Nanobody changes against a putative Se/S carrier protein-like domain

The target, a putative Se/S carrier protein-like domain-containing protein from Carboxydocella: MIRELIKLKNFCCLVFSSAQQALAAEHIVDTRALPALIIPTPRIITASCGLSLKCRLEDEATVTAVLRAEGIEPEACYICTEGQLPVLKWKGT

The starting nanobody: DVQLVESGGGVVQPGGSLRLSCVASGYIDDINLMGWYRQAPGKEREKVAHIFYFGFTYYADSAKGRFTISRDESKNTVYLQMNSLRPEDTAAYYCRARTLRGFKSYWGQGTLVTVSS

The target site combines a hydrophobic strand surface (L37, I38, I39, P40, L51) with helix residues that are nonpolar (I6, L23) or acidic (E26, D30). Numbering runs sequentially along each chain, and every change is in the binder. All structures and outcomes here are computed, not measured. Each variant is built on and compared with the incumbent, the best design so far.

1. What does R96->K do, given that this CDR3 arginine forms a salt bridge with target D30? Predicted binding is greatly reduced, and the starting design stays. No reliable binding mode emerges. Lysine keeps the charge, so arginine's reach or its broader hydrogen-bonding group probably matters here.

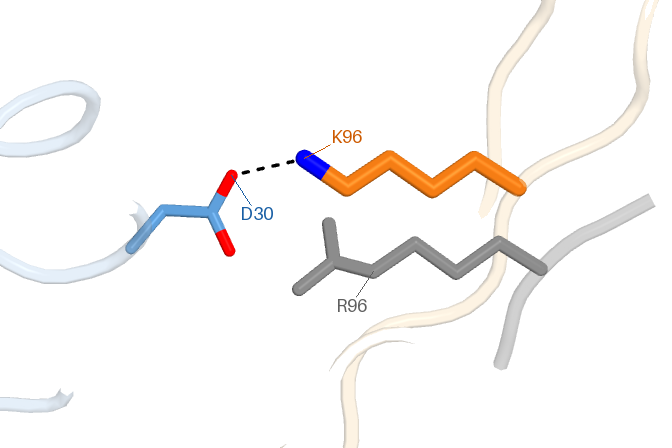
R96->K beside target D30, with the old side chain gray, the new one orange and target residues blue. The close-ups each come from a single predicted structure, whose polar contacts are dashed; a bond that most other predictions lack is treated as absent in the text.

2. How do R96->H, R98->L and R101->M fare together? In CDR3, R96 pairs with target D30, R98 with E26 and D30, and R101 lies against I2. The combination is computed to be very unfavorable and is discarded. The nanobody cannot be placed with confidence, plausibly because the acidic helix loses its positive partners.

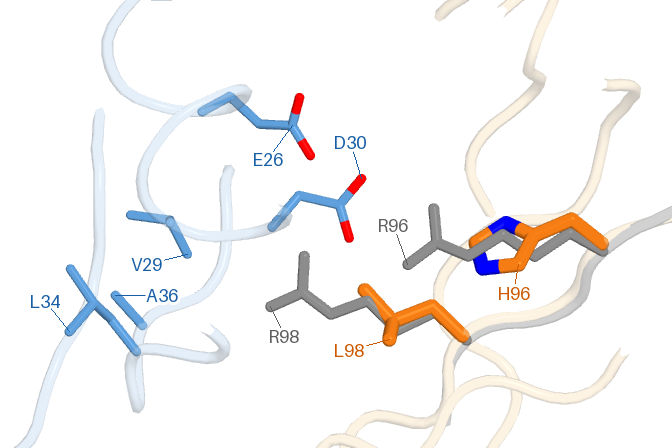
R98->L and R96->H, laid onto the earlier design's pose, with target E26, V29, D30, L34 and A36.

3. What follows from N32->Y, L33->F and H50->K? In CDR1, N32 rests on target L37 and L33 grazes E26, while H50 in CDR2 grazes D30. The modelled interface improves greatly, and this variant becomes the incumbent. Y32 covers target L37 and I38 and hydrogen-bonds to the I38 backbone, F33 leans on D30, and K50 forms salt bridges with E26 and D30. Fuller packing and charge pairing may both contribute.

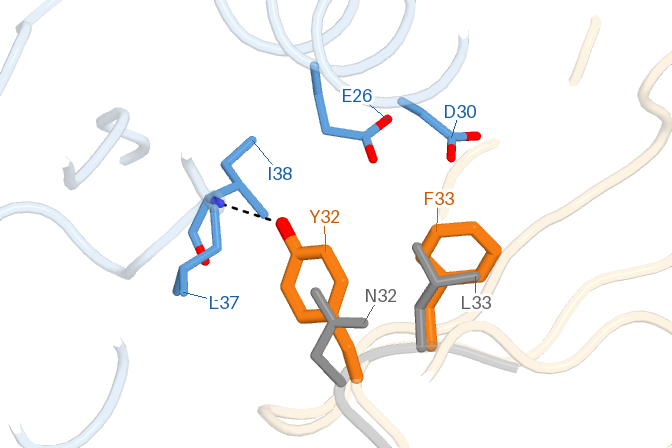
N32->Y and L33->F with target E26, D30, L37 and I38.

4. What happens with F33->L, K50->L and R96->K, when all three old residues contact target D30 and K50 also pairs with E26? Predicted affinity is lower, so the incumbent stands. L33 meets target E26, and L50 only brushes L23 and E26. K96 does bridge to D30 in this setting, so the lost charge at position 50 is a plausible cause, though not an isolated one.

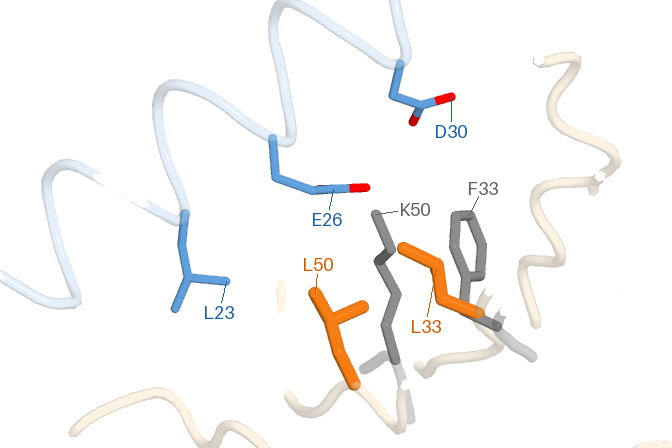
K50->L and F33->L with target L23, E26 and D30.

5. What about F33->L, K50->H and Y58->L? F33 lies against target D30, K50 pairs with E26 and D30, and Y58 in CDR2 touches L23. The set is predicted to destabilize the complex strongly and is dropped. L58 still reaches target L23, but L33 and H50 hardly meet the acidic residues. Binder R98 also loses a hydrogen bond to the target D30 backbone, suggesting a looser hold on the helix.

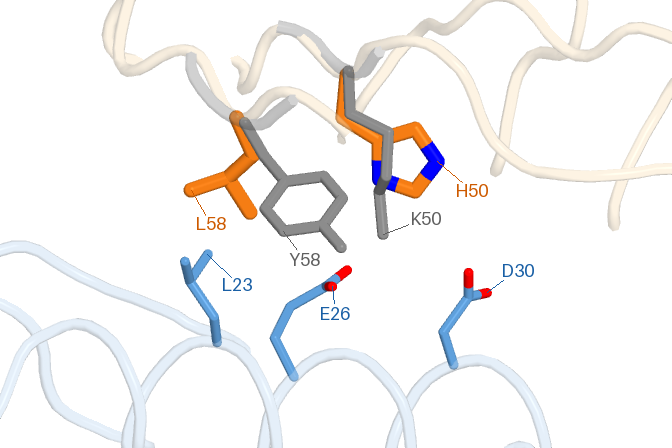
K50->H and Y58->L with target L23, E26 and D30.

6. In CDR3, L100 sits against target I6 and L37; what does L100->F do? Predicted affinity is much higher, and the change is carried forward. F100 has the same partners, so its larger, flat ring probably fills this hydrophobic patch more completely.

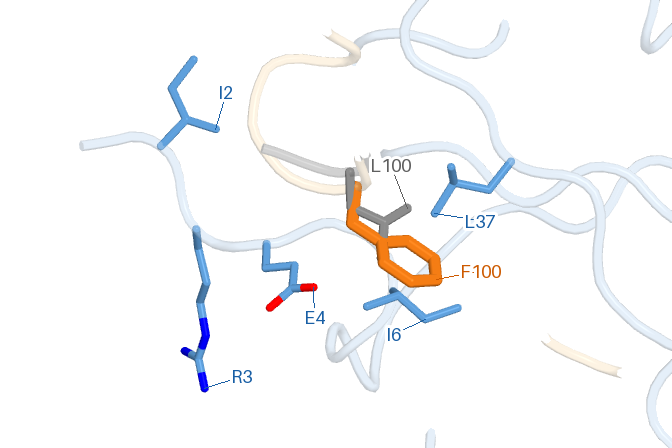
L100->F with target I2, R3, E4, I6 and L37.

7. How does F100->V fare at that contact with target I6 and L37? The modelled interface deteriorates sharply, and F100 stays. V100 touches target I2 and I6 but no longer L37. Valine seems too short to span the patch.

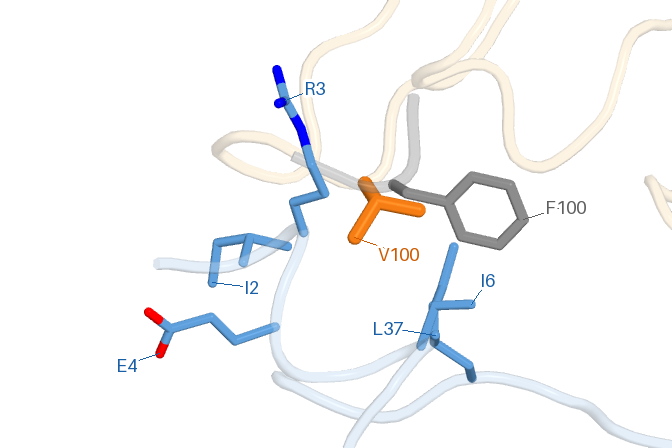
F100->V with target I2, R3, E4, I6 and L37.

8. What does Y32->D do, where the tyrosine covers target L37 and I38 and hydrogen-bonds to the strand backbone? It is computed to be unfavorable and is not kept. D32 merely skims target L37, and the hydrogen bond disappears. A short, charged side chain is probably a poor match for this nonpolar surface.

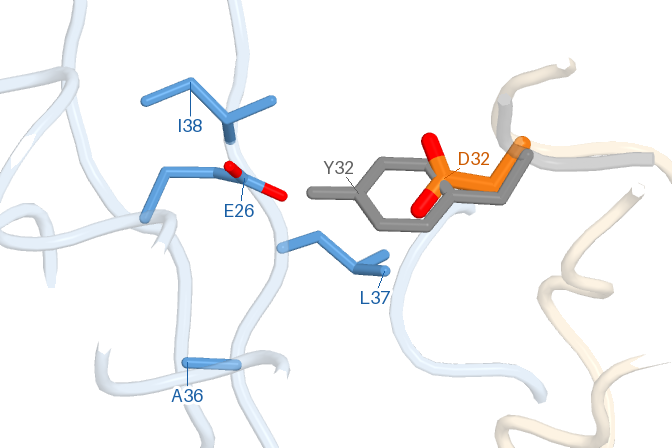
Y32->D with target E26, A36, L37 and I38.

9. What comes of F54->S with F100->K? F54 in CDR2 nestles against target I38, P40 and L51, and F100 against I6 and L37. Predicted binding is much reduced, leaving the incumbent in place. The model finds no dependable arrangement. Both changes put polar groups where rings covered hydrophobic surface, so either could be responsible.

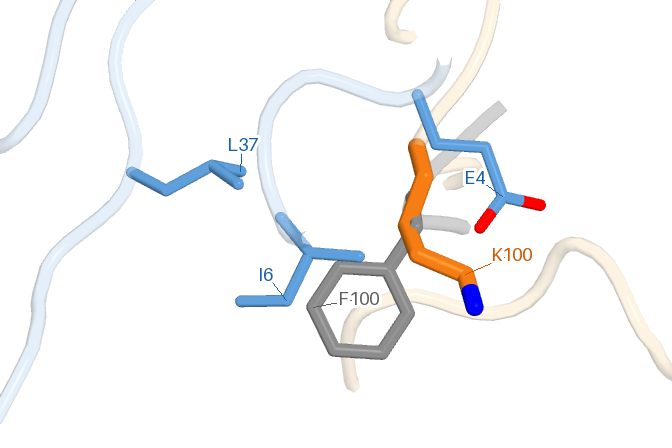
F100->K with target E4, I6 and L37.

10. What is the effect of F56->L and Y58->N in CDR2, where F56 touches target L23 and L51 and Y58 touches L23? The pair is predicted to stabilize the complex and joins the incumbent. L56 keeps target L51, N58 keeps L23, and binder F54 picks up I39, although framework K47 loses a hydrogen bond to target H27. Smaller side chains may let the loop settle better, but the contacts offer no clear explanation.

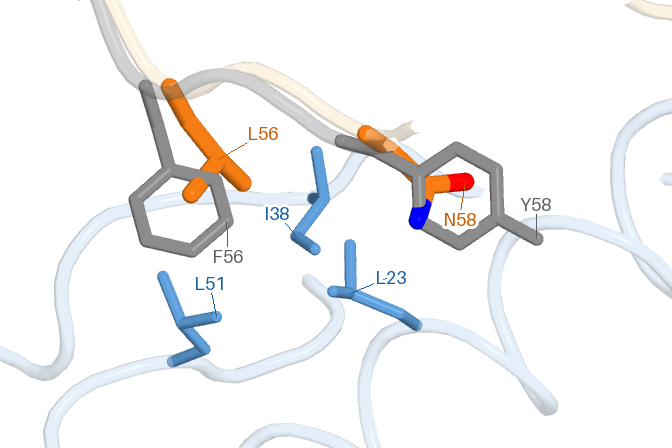
F56->L and Y58->N with target L23, I38 and L51.

11. How do Y32->L and R96->Y fare, replacing the tyrosine on target L37 and I38 and an arginine paired with D30? They are computed to be highly unfavorable and are set aside. The complex has no well-defined geometry. Leucine's side chain cannot hydrogen-bond and tyrosine carries no positive charge, so two anchors are probably lost at once.

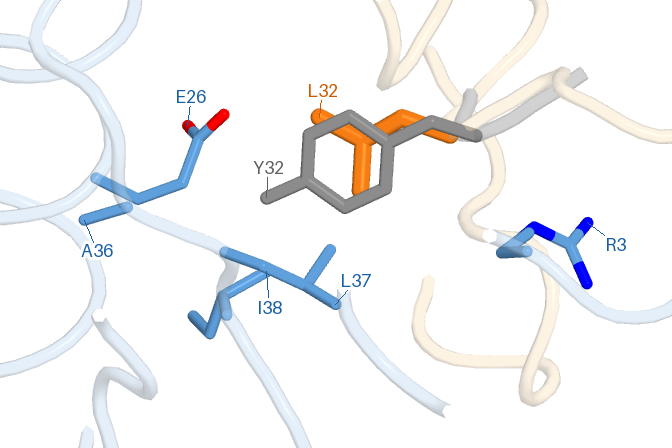
Y32->L with target R3, E26, A36, L37 and I38.

12. What do F33->I, Y53->L and F54->S do? F33 contacts target D30, Y53 in CDR2 contacts I6, and F54 contacts I38, I39, P40 and L51. Predicted affinity is far lower, and the incumbent holds. Placement becomes uncertain once these rings are gone. F54->S also appears in variant 9, which casts suspicion on it without isolating it.

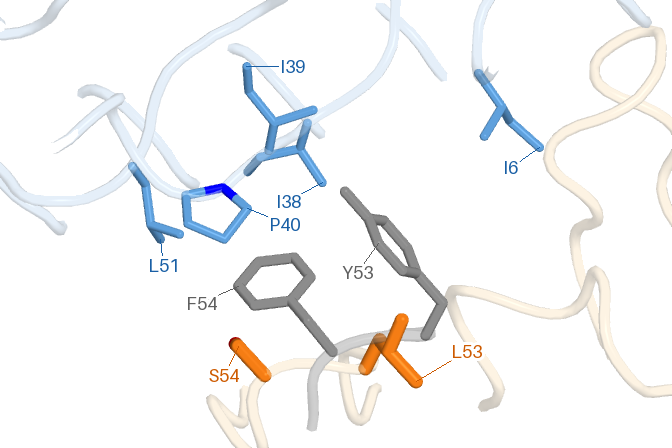
F54->S and Y53->L with target I6, I38, I39, P40 and L51.

13. What follows from R98->I and F103->E in CDR3? R98 binds both the side chain and the backbone of target D30, while F103 rests on P35 and L37. The modelled interface deteriorates greatly, and neither change is kept. I98 scarcely reaches target D30, and E103 only grazes M1. Losing both charge pairing and hydrophobic cover likely explains the result.

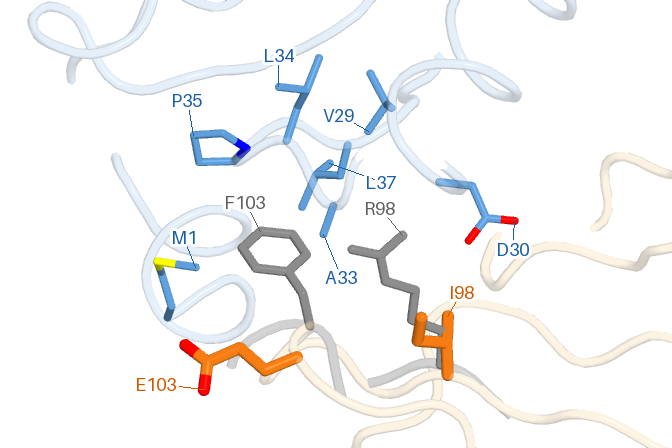
F103->E and R98->I with target M1, V29, D30, A33, L34, P35 and L37.

14. R101 now only brushes target E4; what does R101->V do? Predicted binding is essentially unchanged, and the incumbent retains R101. V101 lies against target E4. This position appears peripheral, with little need for a positive charge.

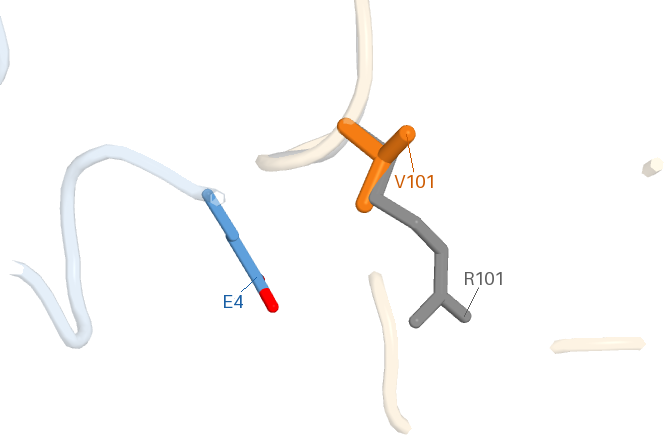
R101->V beside target E4.

15. What about F33->A with R101->N, when F33 leans on target D30 and R101 is just within reach of E4? Predicted binding is reduced, so both are dropped. A33 has no lasting target contact, and N101 skims M1, I2 and R3. Since position 101 tolerates valine, the missing ring at 33 is the likelier cause.

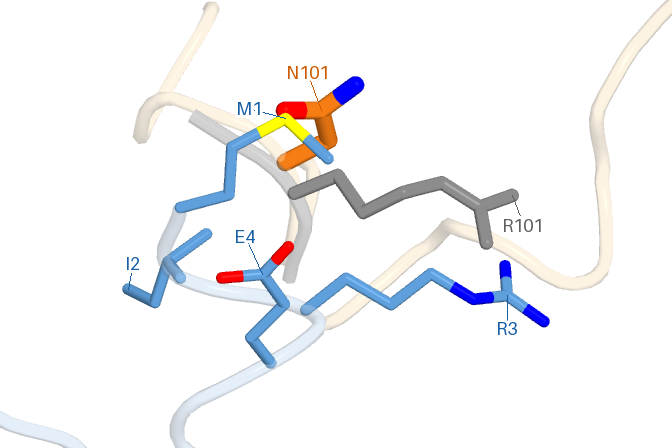
R101->N with target M1, I2, R3 and E4.

16. How do Y32->D, N58->Y and F100->L combine? Y32 holds target L37 and I38, N58 touches L23, and F100 covers I6 and L37. The variant is predicted to destabilize the complex and is not adopted. L100 keeps its partners, Y58 makes no consistent contact, and D32 sits near the like-charged target E26, probably repelling it. Binder R98 trades its salt bridge with target D30 for hydrogen bonds to the L34 and A36 backbone, which may soften the loss.

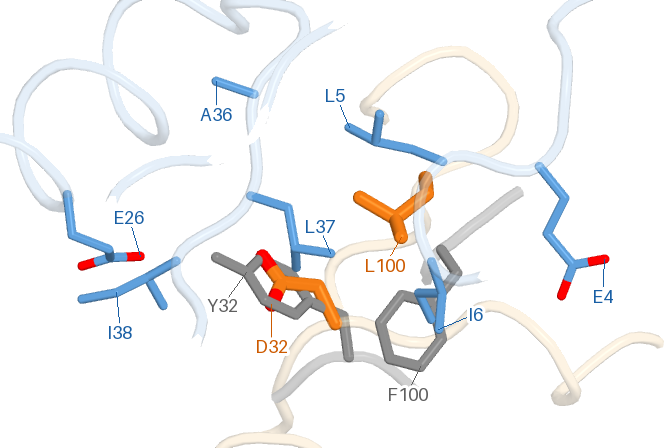
F100->L and Y32->D with target E4, L5, I6, E26, A36, L37 and I38.

17. What happens with F33->S and Y53->F, whose old side chains touch target D30 and I6 respectively? Predicted affinity is much lower, and the incumbent remains. F53 still meets target I6, whereas S33 loses touch with the target. The lost ring at 33 is a likely cause, although the missing hydroxyl at 53 may also count.

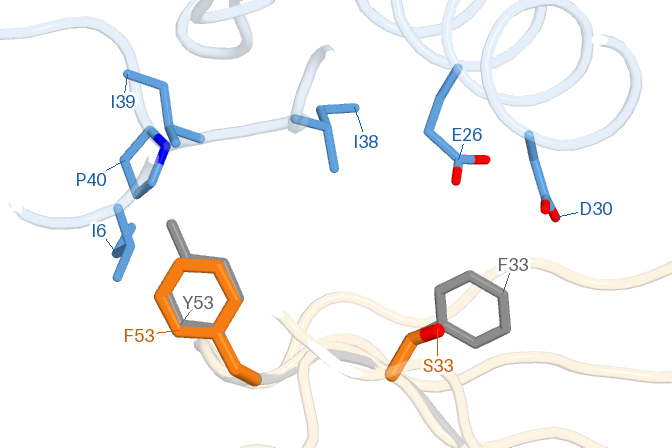
Y53->F and F33->S with target I6, E26, D30, I38, I39 and P40.

The best design overall is variant 10, carrying N32->Y, L33->F, H50->K, F56->L, Y58->N and L100->F. Its interface is modelled with confidence, and its predicted binding is greatly improved over the start.

Its sequence: DVQLVESGGGVVQPGGSLRLSCVASGYIDDIYFMGWYRQAPGKEREKVAKIFYFGLTNYADSAKGRFTISRDESKNTVYLQMNSLRPEDTAAYYCRARTFRGFKSYWGQGTLVTVSS

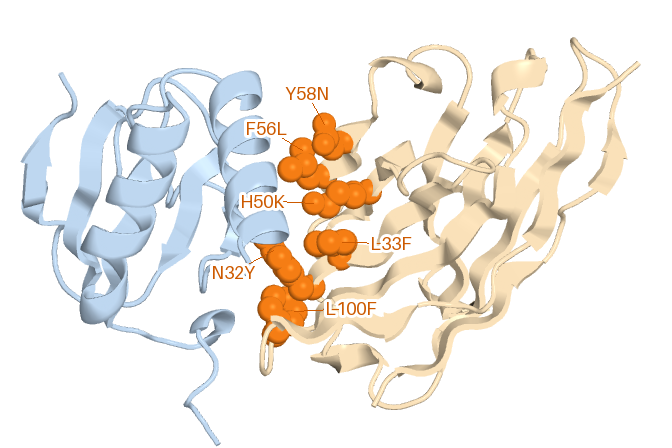
The final complex, with the target pale blue, the binder pale orange and side chains that differ from the start as orange spheres.

Against this target, the predictions favor positive charge facing the acidic helix and aromatic rings covering the hydrophobic surface beside it. Binder K50, R96 and R98 converge on target D30, with K50 also pairing with E26 and F33 resting against D30. Binder Y32 supplies packing and a backbone hydrogen bond at target I38, and F100 spans I6 and L37 better than leucine or valine. Binder F54 covers target I38, I39, P40 and L51, and F103 covers P35 and L37, though these two rings, like F33, K50 and R98, are tested only alongside other changes.

Smaller residues are favored as a pair at binder positions 56 and 58, and position 101 accepts valine. The predictions argue against removing positive charge near target D30, assuming lysine can replace R96, placing an acid at binder position 32, or exchanging the central rings for small or polar side chains.